# Nanobody substitutions against an archaeal protein

The target is a polymerase nucleotidyl transferase domain-containing protein from unclassified Euryarchaeota.

Target sequence: MKDLRRIAEDFARRLKAKYGDRIERVVLFGSVARGDHRADSDVDLLVVTEDTSWAFRLRLAEDATECLAREGVYVSAKPVSPEELAGMKGTLFERNVRTEGHVLA

Starting nanobody, numbered sequentially along its chain: QVQLQESGGGLVQAGGSLRLSCKASGITFSIYVMTWYRQAPGKERELVALITPNGKPYTVDSVKGRFTISRDNVQNTVYLEMNNLKPEDTAVYYCNALDPLRSERYWGQGTQVTVSS

Co-folded model of the target and the binder:
């Protein structure tokens, strides 16, 4: 059985190593963060960054595809700016990320 | 409406070959990562191969050299050429389309591949 938490942690470390200070933090959320995931679940990551440009989204998509090829697991890495995240205050999504999320890097 | 339709499965003797096809409709096929998964009875579904929008293929080690993934962006179809088949390859094979920018995935219904010894 794949260890989805370990895969998420390794992916976050790879992102931080590759992009450095472009990434403020990487937050695990969703079923893997809650511990109620299935063996074939995707991994959900929030990538907190000021750079939410198309070019950076494409780089993250390529990184996720490489992880899929390597680990057989799709890591959904969603970039969000600190400002966008602050604007989600009061939503169910923001509450779930805040209460259930795990900062991985 | 997104539809993925697999075909080309069947019964084959060990050492034989099959070609699976997956025809997509309702998506802009050329931007999707196309993937083949398989699931044997009582086992977890596992990745077999994927091919990027620009045609870069990847296959897992257990099928490397025997299986080849390819795509035709004009026909909106992804293929899995399976050679030197072994009983261990027996599974339902699923096509998957992934938009990695939107984190959206679609699954086909599956096609059975059975390899007899």
């Amino acid at each position: 059985m794949k260890d989805l938490r370990r895969i998420a942690e390794d992916f976050a470390r790879r992102l931080k190593a590759k992009y450095g200070d472009r990434i403020e933090r990487v937050v695990l959320f969703g079923s893997v963060a809650r511990g109620d995931h299935r063996a074939d679940s995707d991994v959900d990551l929030l990538v907190v960054t000021e750079d939410t440009s198309w070019a950076f989204r494409l780089r993250l998509a390529e990184d996720a595809t490489e992880c899929l090829a390597r680990e057989g697991v799709y890591v959904s890495a969603k970039p969000v700016s600190p400002e966008e995240l602050a604007g989600m205050k009061g939503t169910l999504f923001e509450r779930n990320v805040r209460t259930e999320g795990h900062v991985l890097a | 409406q997104v539809q993925l339709q697999e075909s080309g499965g069947g019964l084959v003797q060990a050492g034989g070959s099959l070609r699976l096809s997956c025809k997509a409709s309702g998506i802009t096929f050329s931007i999707y990562v196309m993937t083949w998964y398989r699931q044997a009875p009582g086992k977890e579904r596992e990745l077999v191969a994927l091919i990027t929008p620009n045609g870069k293929p990847y296959t897992v080690d257990s099928v490397k050299g025997r299986f080849t993934i390819s795509r035709d962006n004009v026909q909106n179809t992804v293929y899995l050429e399976m050679n030197n088949l072994k009983p261990e390859d027996t599974a339902v094979y699923y096509c998957n389309a992934l938009d990695p920018l939107r984190s959206e995935r679609y699954w086909g219904q599956g096609t059975q591949v059975t390899v007899s010894s």

All structures and effects come from computational predictions, not measurements.

## Mutant 1

Is p.Phe29Val + p.Thr52Ser + p.Tyr58Arg + p.Pro100Gly a gain, a loss or a wash?

Prediction: A large loss against the starting design, which remains the current lead. Binder Tyr58 in CDR2 and Pro100 in CDR3 originally rest on target Ala69 and Ala61. The mutant cannot be placed reliably, so contacts cannot identify the cause.

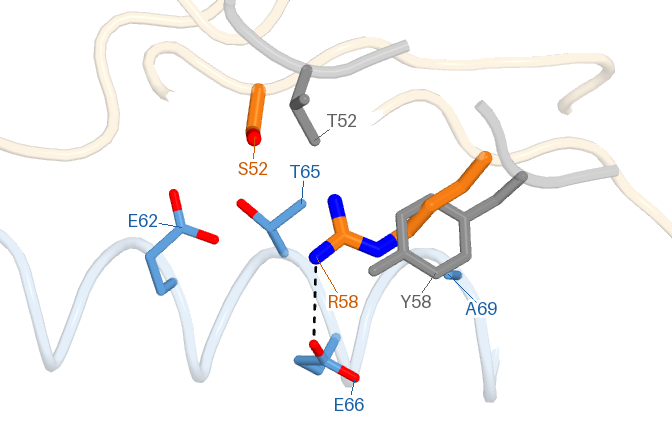
Substitutions p.Tyr58Arg + p.Thr52Ser (old side chains gray, new orange) beside target Glu62, Thr65, Glu66 and Ala69 (blue). Dashes in these pictures mark polar contacts in a single prediction; the description keeps to bonds found in a majority of the models.

## Mutant 2

Does p.Leu50Ser + p.Leu98Lys + p.Ser103Gly + p.Arg105Ser bind worse than the current lead?

Prediction: Yes, it is worse. The binder shifts, and its Ser50 gives up most of leucine's packing against target Leu68 and Ala69. Its Lys98 takes over Arg105's salt bridge to target Asp42, but Gly103 loses the hydrogen bonds to target Tyr74 and Ser76. The smaller side chains probably surrender too much.

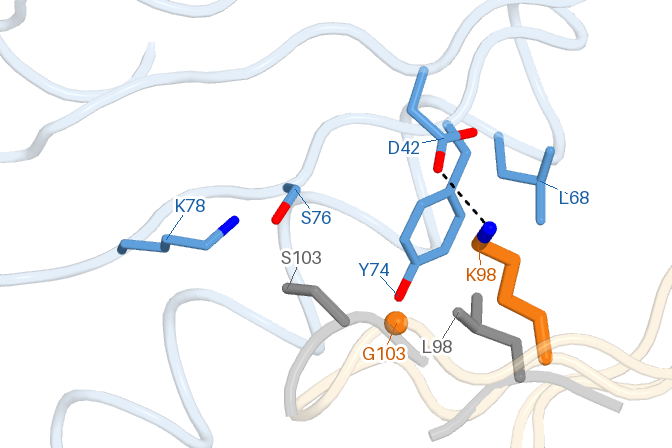
Substitutions p.Leu98Lys + p.Ser103Gly with target Asp42, Tyr74 and Ser76.

## Mutant 3

Is this binder improved by p.Thr52His?

Prediction: It appears not; little changes. Histidine in CDR2 leans on target Thr65, which threonine only grazes, but the added contact is not enough to replace the current lead.

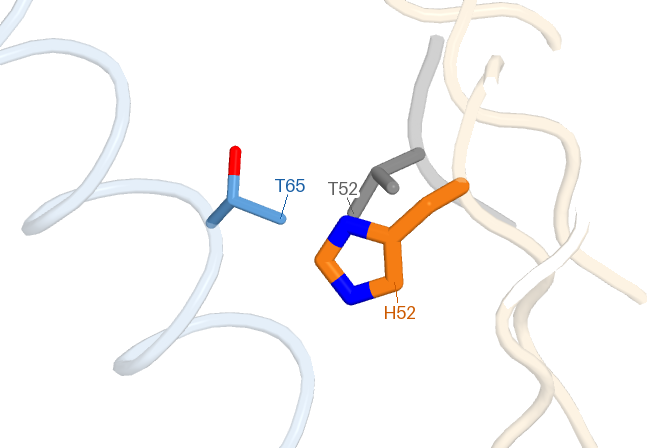
Substitution p.Thr52His with target Thr65.

## Mutant 4

What is the expected affinity change for p.Pro53Ile + p.Tyr58Arg + p.Leu101Ile + p.Ser103His?

Prediction: An increase, making this the current lead. Binder Arg58 keeps the contact with target Ala69 and pairs its positive charge with target Glu66. Binder His103 preserves serine's hydrogen bonds and reaches target Lys78. The binder's Ile101 holds target Trp54 and Leu58 but releases Arg57 and Ala61, while its Ile53 makes no lasting contact. The new salt bridge may help, though no substitution is isolated.

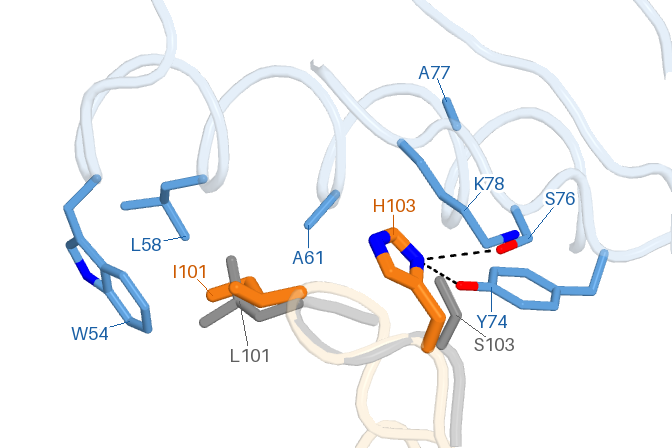
Substitutions p.Leu101Ile + p.Ser103His with target Trp54, Leu58, Tyr74, Ser76 and Lys78.

## Mutant 5

Does p.Thr52Ser compromise recognition of the target?

Prediction: No, recognition is essentially unaffected, and the current lead stays. Both side chains merely brush target Thr65, so threonine's methyl group seems dispensable.

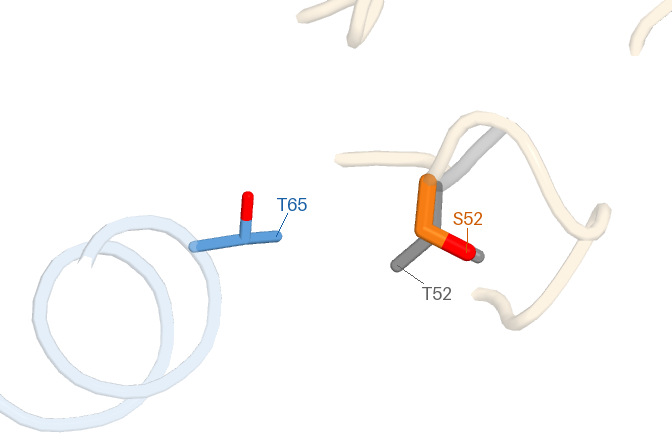
Substitution p.Thr52Ser with target Thr65.

## Mutant 6

A quick check on p.Asp99Asn: gain, loss or wash?

Prediction: A wash, so it is not kept. This CDR3 residue hardly meets target Tyr74 in either form, and its negative charge appears unimportant.

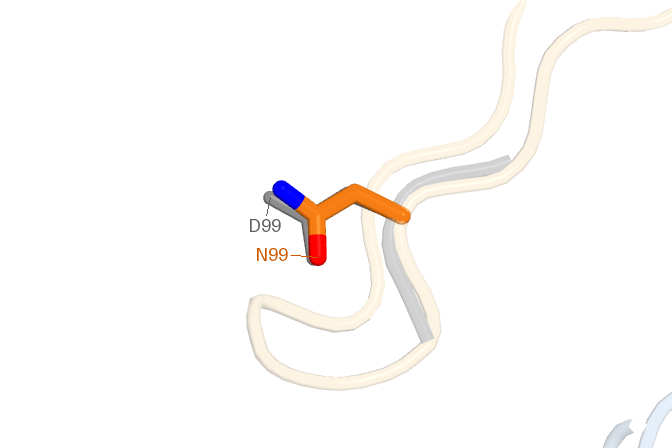
Substitution p.Asp99Asn, with no target residue near enough to draw.

## Mutant 7

Is p.Thr35Val worse at binding than the current lead?

Prediction: No, it is better and becomes the current lead. This CDR1 residue only skims target Leu68 before and after, so contacts do not explain the gain. Exchanging a hydroxyl for a methyl may suit the hydrophobic neighbourhood.

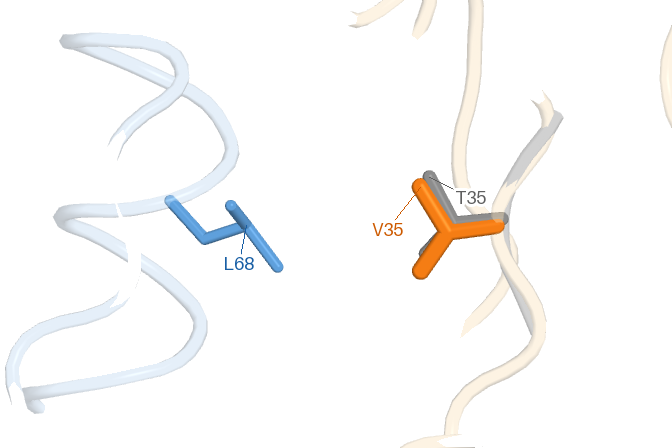
Substitution p.Thr35Val with target Leu68.

## Mutant 8

Does p.Leu98Phe + p.Arg105Phe improve this binder?

Prediction: It appears not; binding worsens sharply. Binder Phe98 adds contact with target Leu68, but Phe105 puts an uncharged ring against target Asp42 in place of a salt bridge. Target Tyr74 also trades its hydrogen bond with binder His103 for bonds to binder Tyr37 and Asn96. Both the lost charge and the rearrangement could hurt.

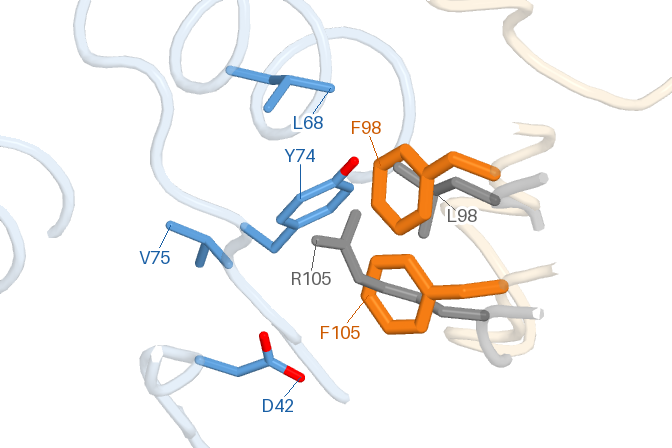
Substitutions p.Leu98Phe + p.Arg105Phe with target Asp42, Leu68 and Tyr74.

## Mutant 9

How is affinity expected to change with p.Pro100Leu?

Prediction: It decreases. Leucine keeps proline's contact with target Ala61 and adds Tyr74, but binder Val33 leaves target Thr65. The longer side chain may fit at its neighbours' expense.

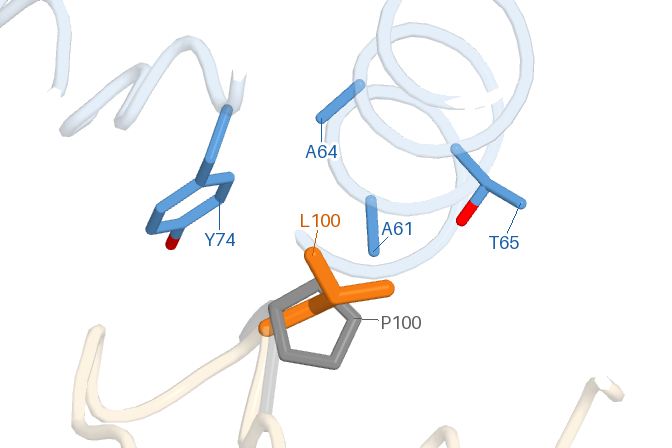
Substitution p.Pro100Leu with target Ala61, Thr65 and Tyr74.

## Mutant 10

Does p.Leu98Ile + p.Asp99Met compromise recognition?

Prediction: Yes, severely. Binder Ile98 still lies against target Tyr74, and Met99 loses only a marginal contact with it. These small differences do not account for so large a drop.

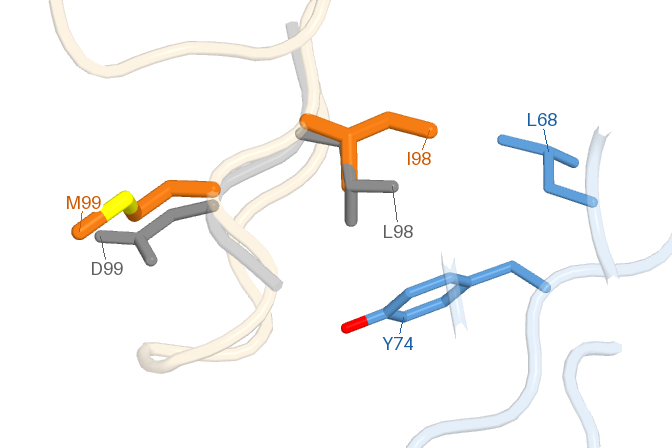
Substitutions p.Leu98Ile + p.Asp99Met with target Leu68 and Tyr74.

## Mutant 11

Is p.Ile31Leu a gain, a loss or a wash?

Prediction: A wash, leaving the current lead in place. Neither isomer at this CDR1 position engages the target steadily.

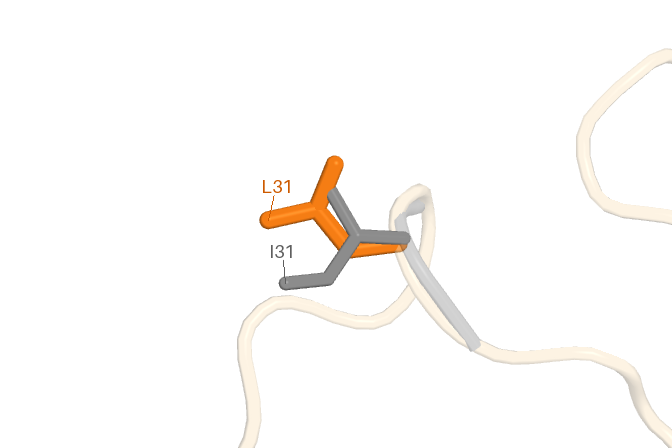
Substitution p.Ile31Leu, with no target residue within drawing range.

## Mutant 12

With binder Val35 now present, does p.Asp99Asn bind worse than the current lead?

Prediction: No, it is about equivalent and is again set aside. Asparagine, like aspartate, makes only glancing contact with target Tyr74.

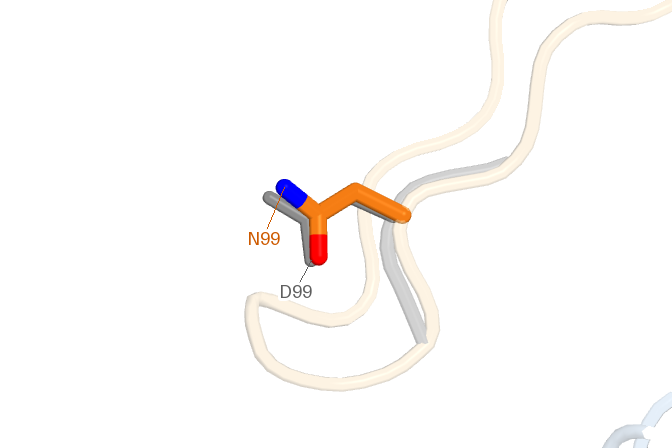
Substitution p.Asp99Asn, too far from target residues for any to appear.

## Mutant 13

Is this binder improved by p.Leu50Tyr + p.Leu98Tyr?

Prediction: It appears not; binding is much worse. Binder Tyr50 meets target Thr65 instead of Leu68 and Ala69, while Tyr98 stays on target Tyr74. The binder moves and its framework loses contact with target Ala39 and Gly72, suggesting that the rings are too bulky for the original fit.

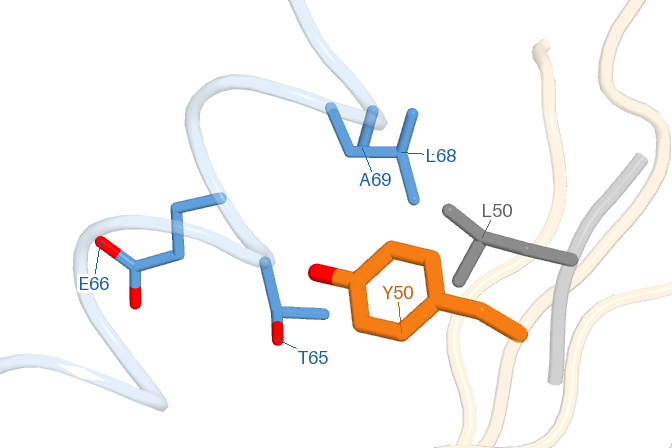
Substitution p.Leu50Tyr with target Thr65, Leu68 and Ala69.

## Mutant 14

What affinity change is expected for p.Arg58Lys + p.Leu98Asn + p.His103Phe + p.Arg105Tyr?

Prediction: A large decrease. Binder Lys58 and Tyr105 lack the arginines' salt bridges to target Glu66 and Asp42, and polar Asn98 now faces target Tyr74. Binder Phe103 lies along the target strand from Ser76 to Lys78, but its ring cannot supply histidine's hydrogen bonds. The packing probably fails to repay the lost polar pairings.

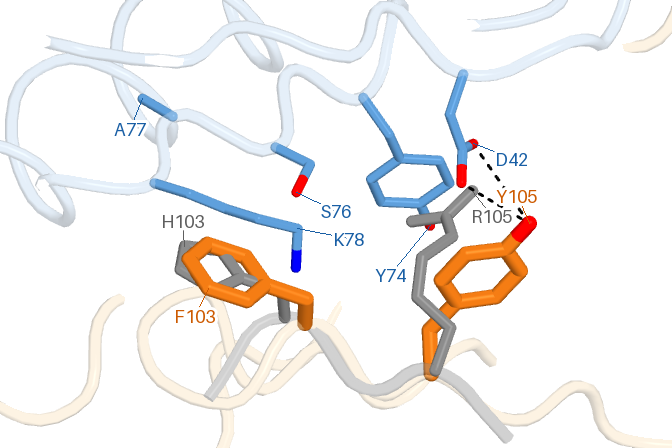
Substitutions p.His103Phe + p.Arg105Tyr with target Asp42, Tyr74, Ser76 and Lys78.

## Mutant 15

Does p.Leu98Tyr alone compromise recognition?

Prediction: Yes, recognition suffers. The ring adds contact with target Leu68, but target Tyr74 switches hydrogen-bond partners as in mutant 8, and framework contacts are lost. The drop is milder than in mutant 13, implying that binder Tyr50 adds harm there.

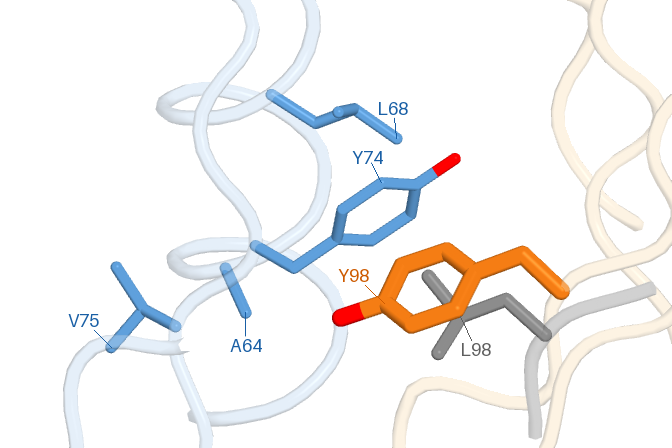
Substitution p.Leu98Tyr with target Leu68 and Tyr74.

## Mutant 16

A quick check on p.Arg58Leu + p.Leu98Ile + p.Asp99Gly + p.His103Asp: gain, loss or wash?

Prediction: A large loss, with no dependable binding arrangement to inspect. Removing the partner of target Glu66, replacing the histidine that bonds to target Tyr74 and Ser76, and loosening CDR3 with glycine could all contribute.

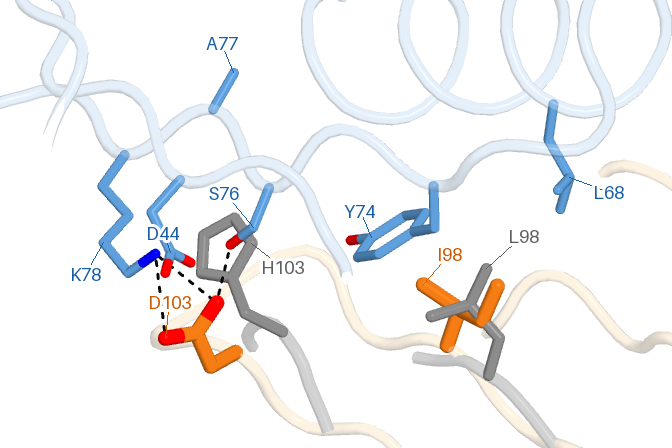
Substitutions p.His103Asp + p.Leu98Ile with target Asp44, Tyr74, Ser76 and Lys78.

## Mutant 17

Does p.Phe29Val + p.Pro100Val bind worse than the current lead?

Prediction: No, it is better and becomes the current lead. Binder Val100 keeps target Ala61 and gains both packing and a backbone hydrogen bond with target Tyr74. Unlike proline, valine has a backbone NH, and it is more compact than the leucine of mutant 9. Binder position 29 stays off the target, so Val100 is the likelier cause, though it is never tested alone.

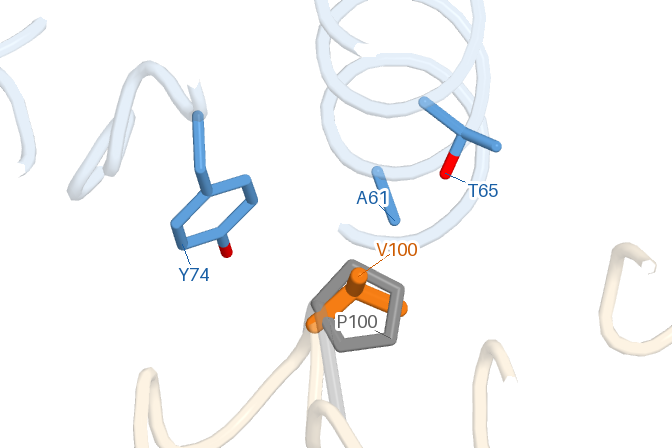
Substitution p.Pro100Val with target Ala61, Thr65 and Tyr74.

## Mutant 18

Does p.Leu98Tyr + p.Ile101Leu improve this binder?

Prediction: It appears not; binding worsens greatly. Binder Leu101 adds contact with target Leu58, but target Tyr74 loses its hydrogen bonds to binder Val100 and His103. The resemblance to mutant 15 points toward binder Tyr98.

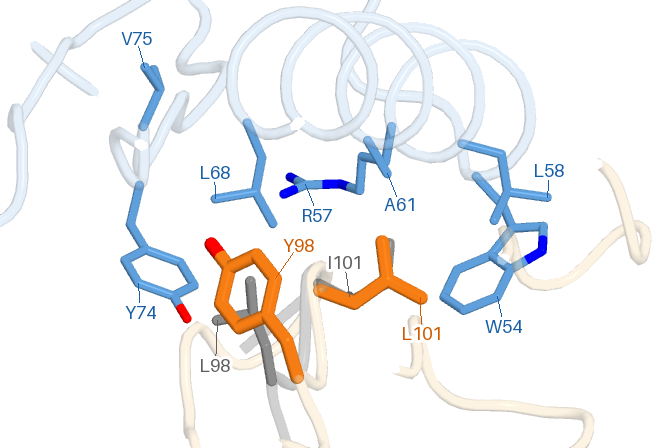
Substitutions p.Ile101Leu + p.Leu98Tyr with target Trp54, Arg57, Leu58 and Tyr74.

## Mutant 19

What is the expected affinity change for p.Leu98Ser?

Prediction: A large decrease. Serine still touches target Tyr74, but that residue's hydrogen bond moves from the backbone of binder Val100 to that of Asp99, and binder Ile101 leaves target Arg57. A small polar side chain probably cannot replace leucine's hydrophobic support.

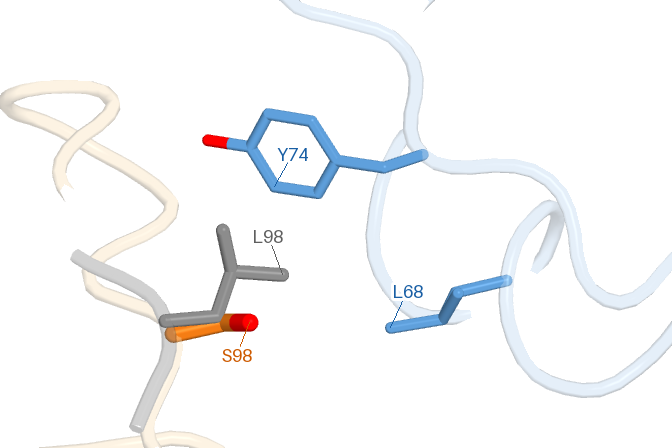
Substitution p.Leu98Ser with target Leu68 and Tyr74.

## What this target wants

Mutant 17 is the best design overall, predicted to bind far better than the start. It carries p.Phe29Val + p.Thr35Val + p.Pro53Ile + p.Tyr58Arg + p.Pro100Val + p.Leu101Ile + p.Ser103His.

Final sequence: QVQLQESGGGLVQAGGSLRLSCKASGITVSIYVMVWYRQAPGKERELVALITINGKPRTVDSVKGRFTISRDNVQNTVYLEMNNLKPEDTAVYYCNALDVIRHERYWGQGTQVTVSS

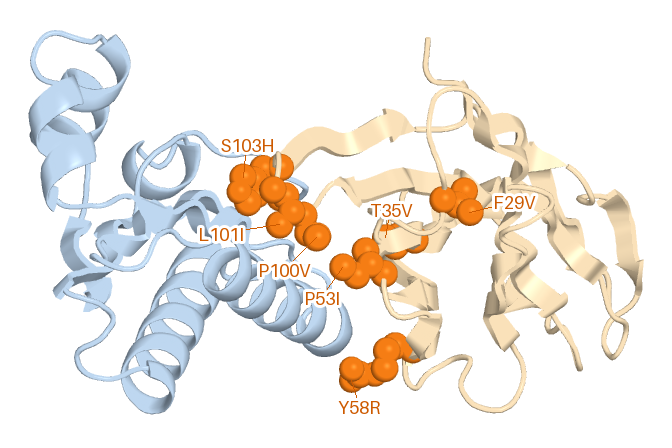
The final complex, with the target pale blue, the binder pale orange and the substituted side chains as orange spheres.

The predictions favor aliphatic side chains at the centre. Binder Leu98 and Val100 sit against target Tyr74, Leu47 and Leu50 cover the helix around target Leu68, and Ile101 meets target Trp54 and Arg57. Binder Val35 is preferred to threonine.

Around this core, the favored design offers polar partners: binder His103 for target Tyr74 and Ser76, and binder arginines 45, 58 and 105 for target Asp40, Glu66 and Asp42, respectively. Most of these preferences are inferred from contacts and combined substitutions. Binder positions 31, 52 and 99 tolerate modest changes without benefit.

Above all, the predictions argue against replacing binder Leu98: every mutant that does so fares worse, including those with tyrosine or serine alone. They also disfavor tyrosine at binder position 50, leucine at 100, and combinations that give up the salt bridges or the hydrogen bonds around target Tyr74.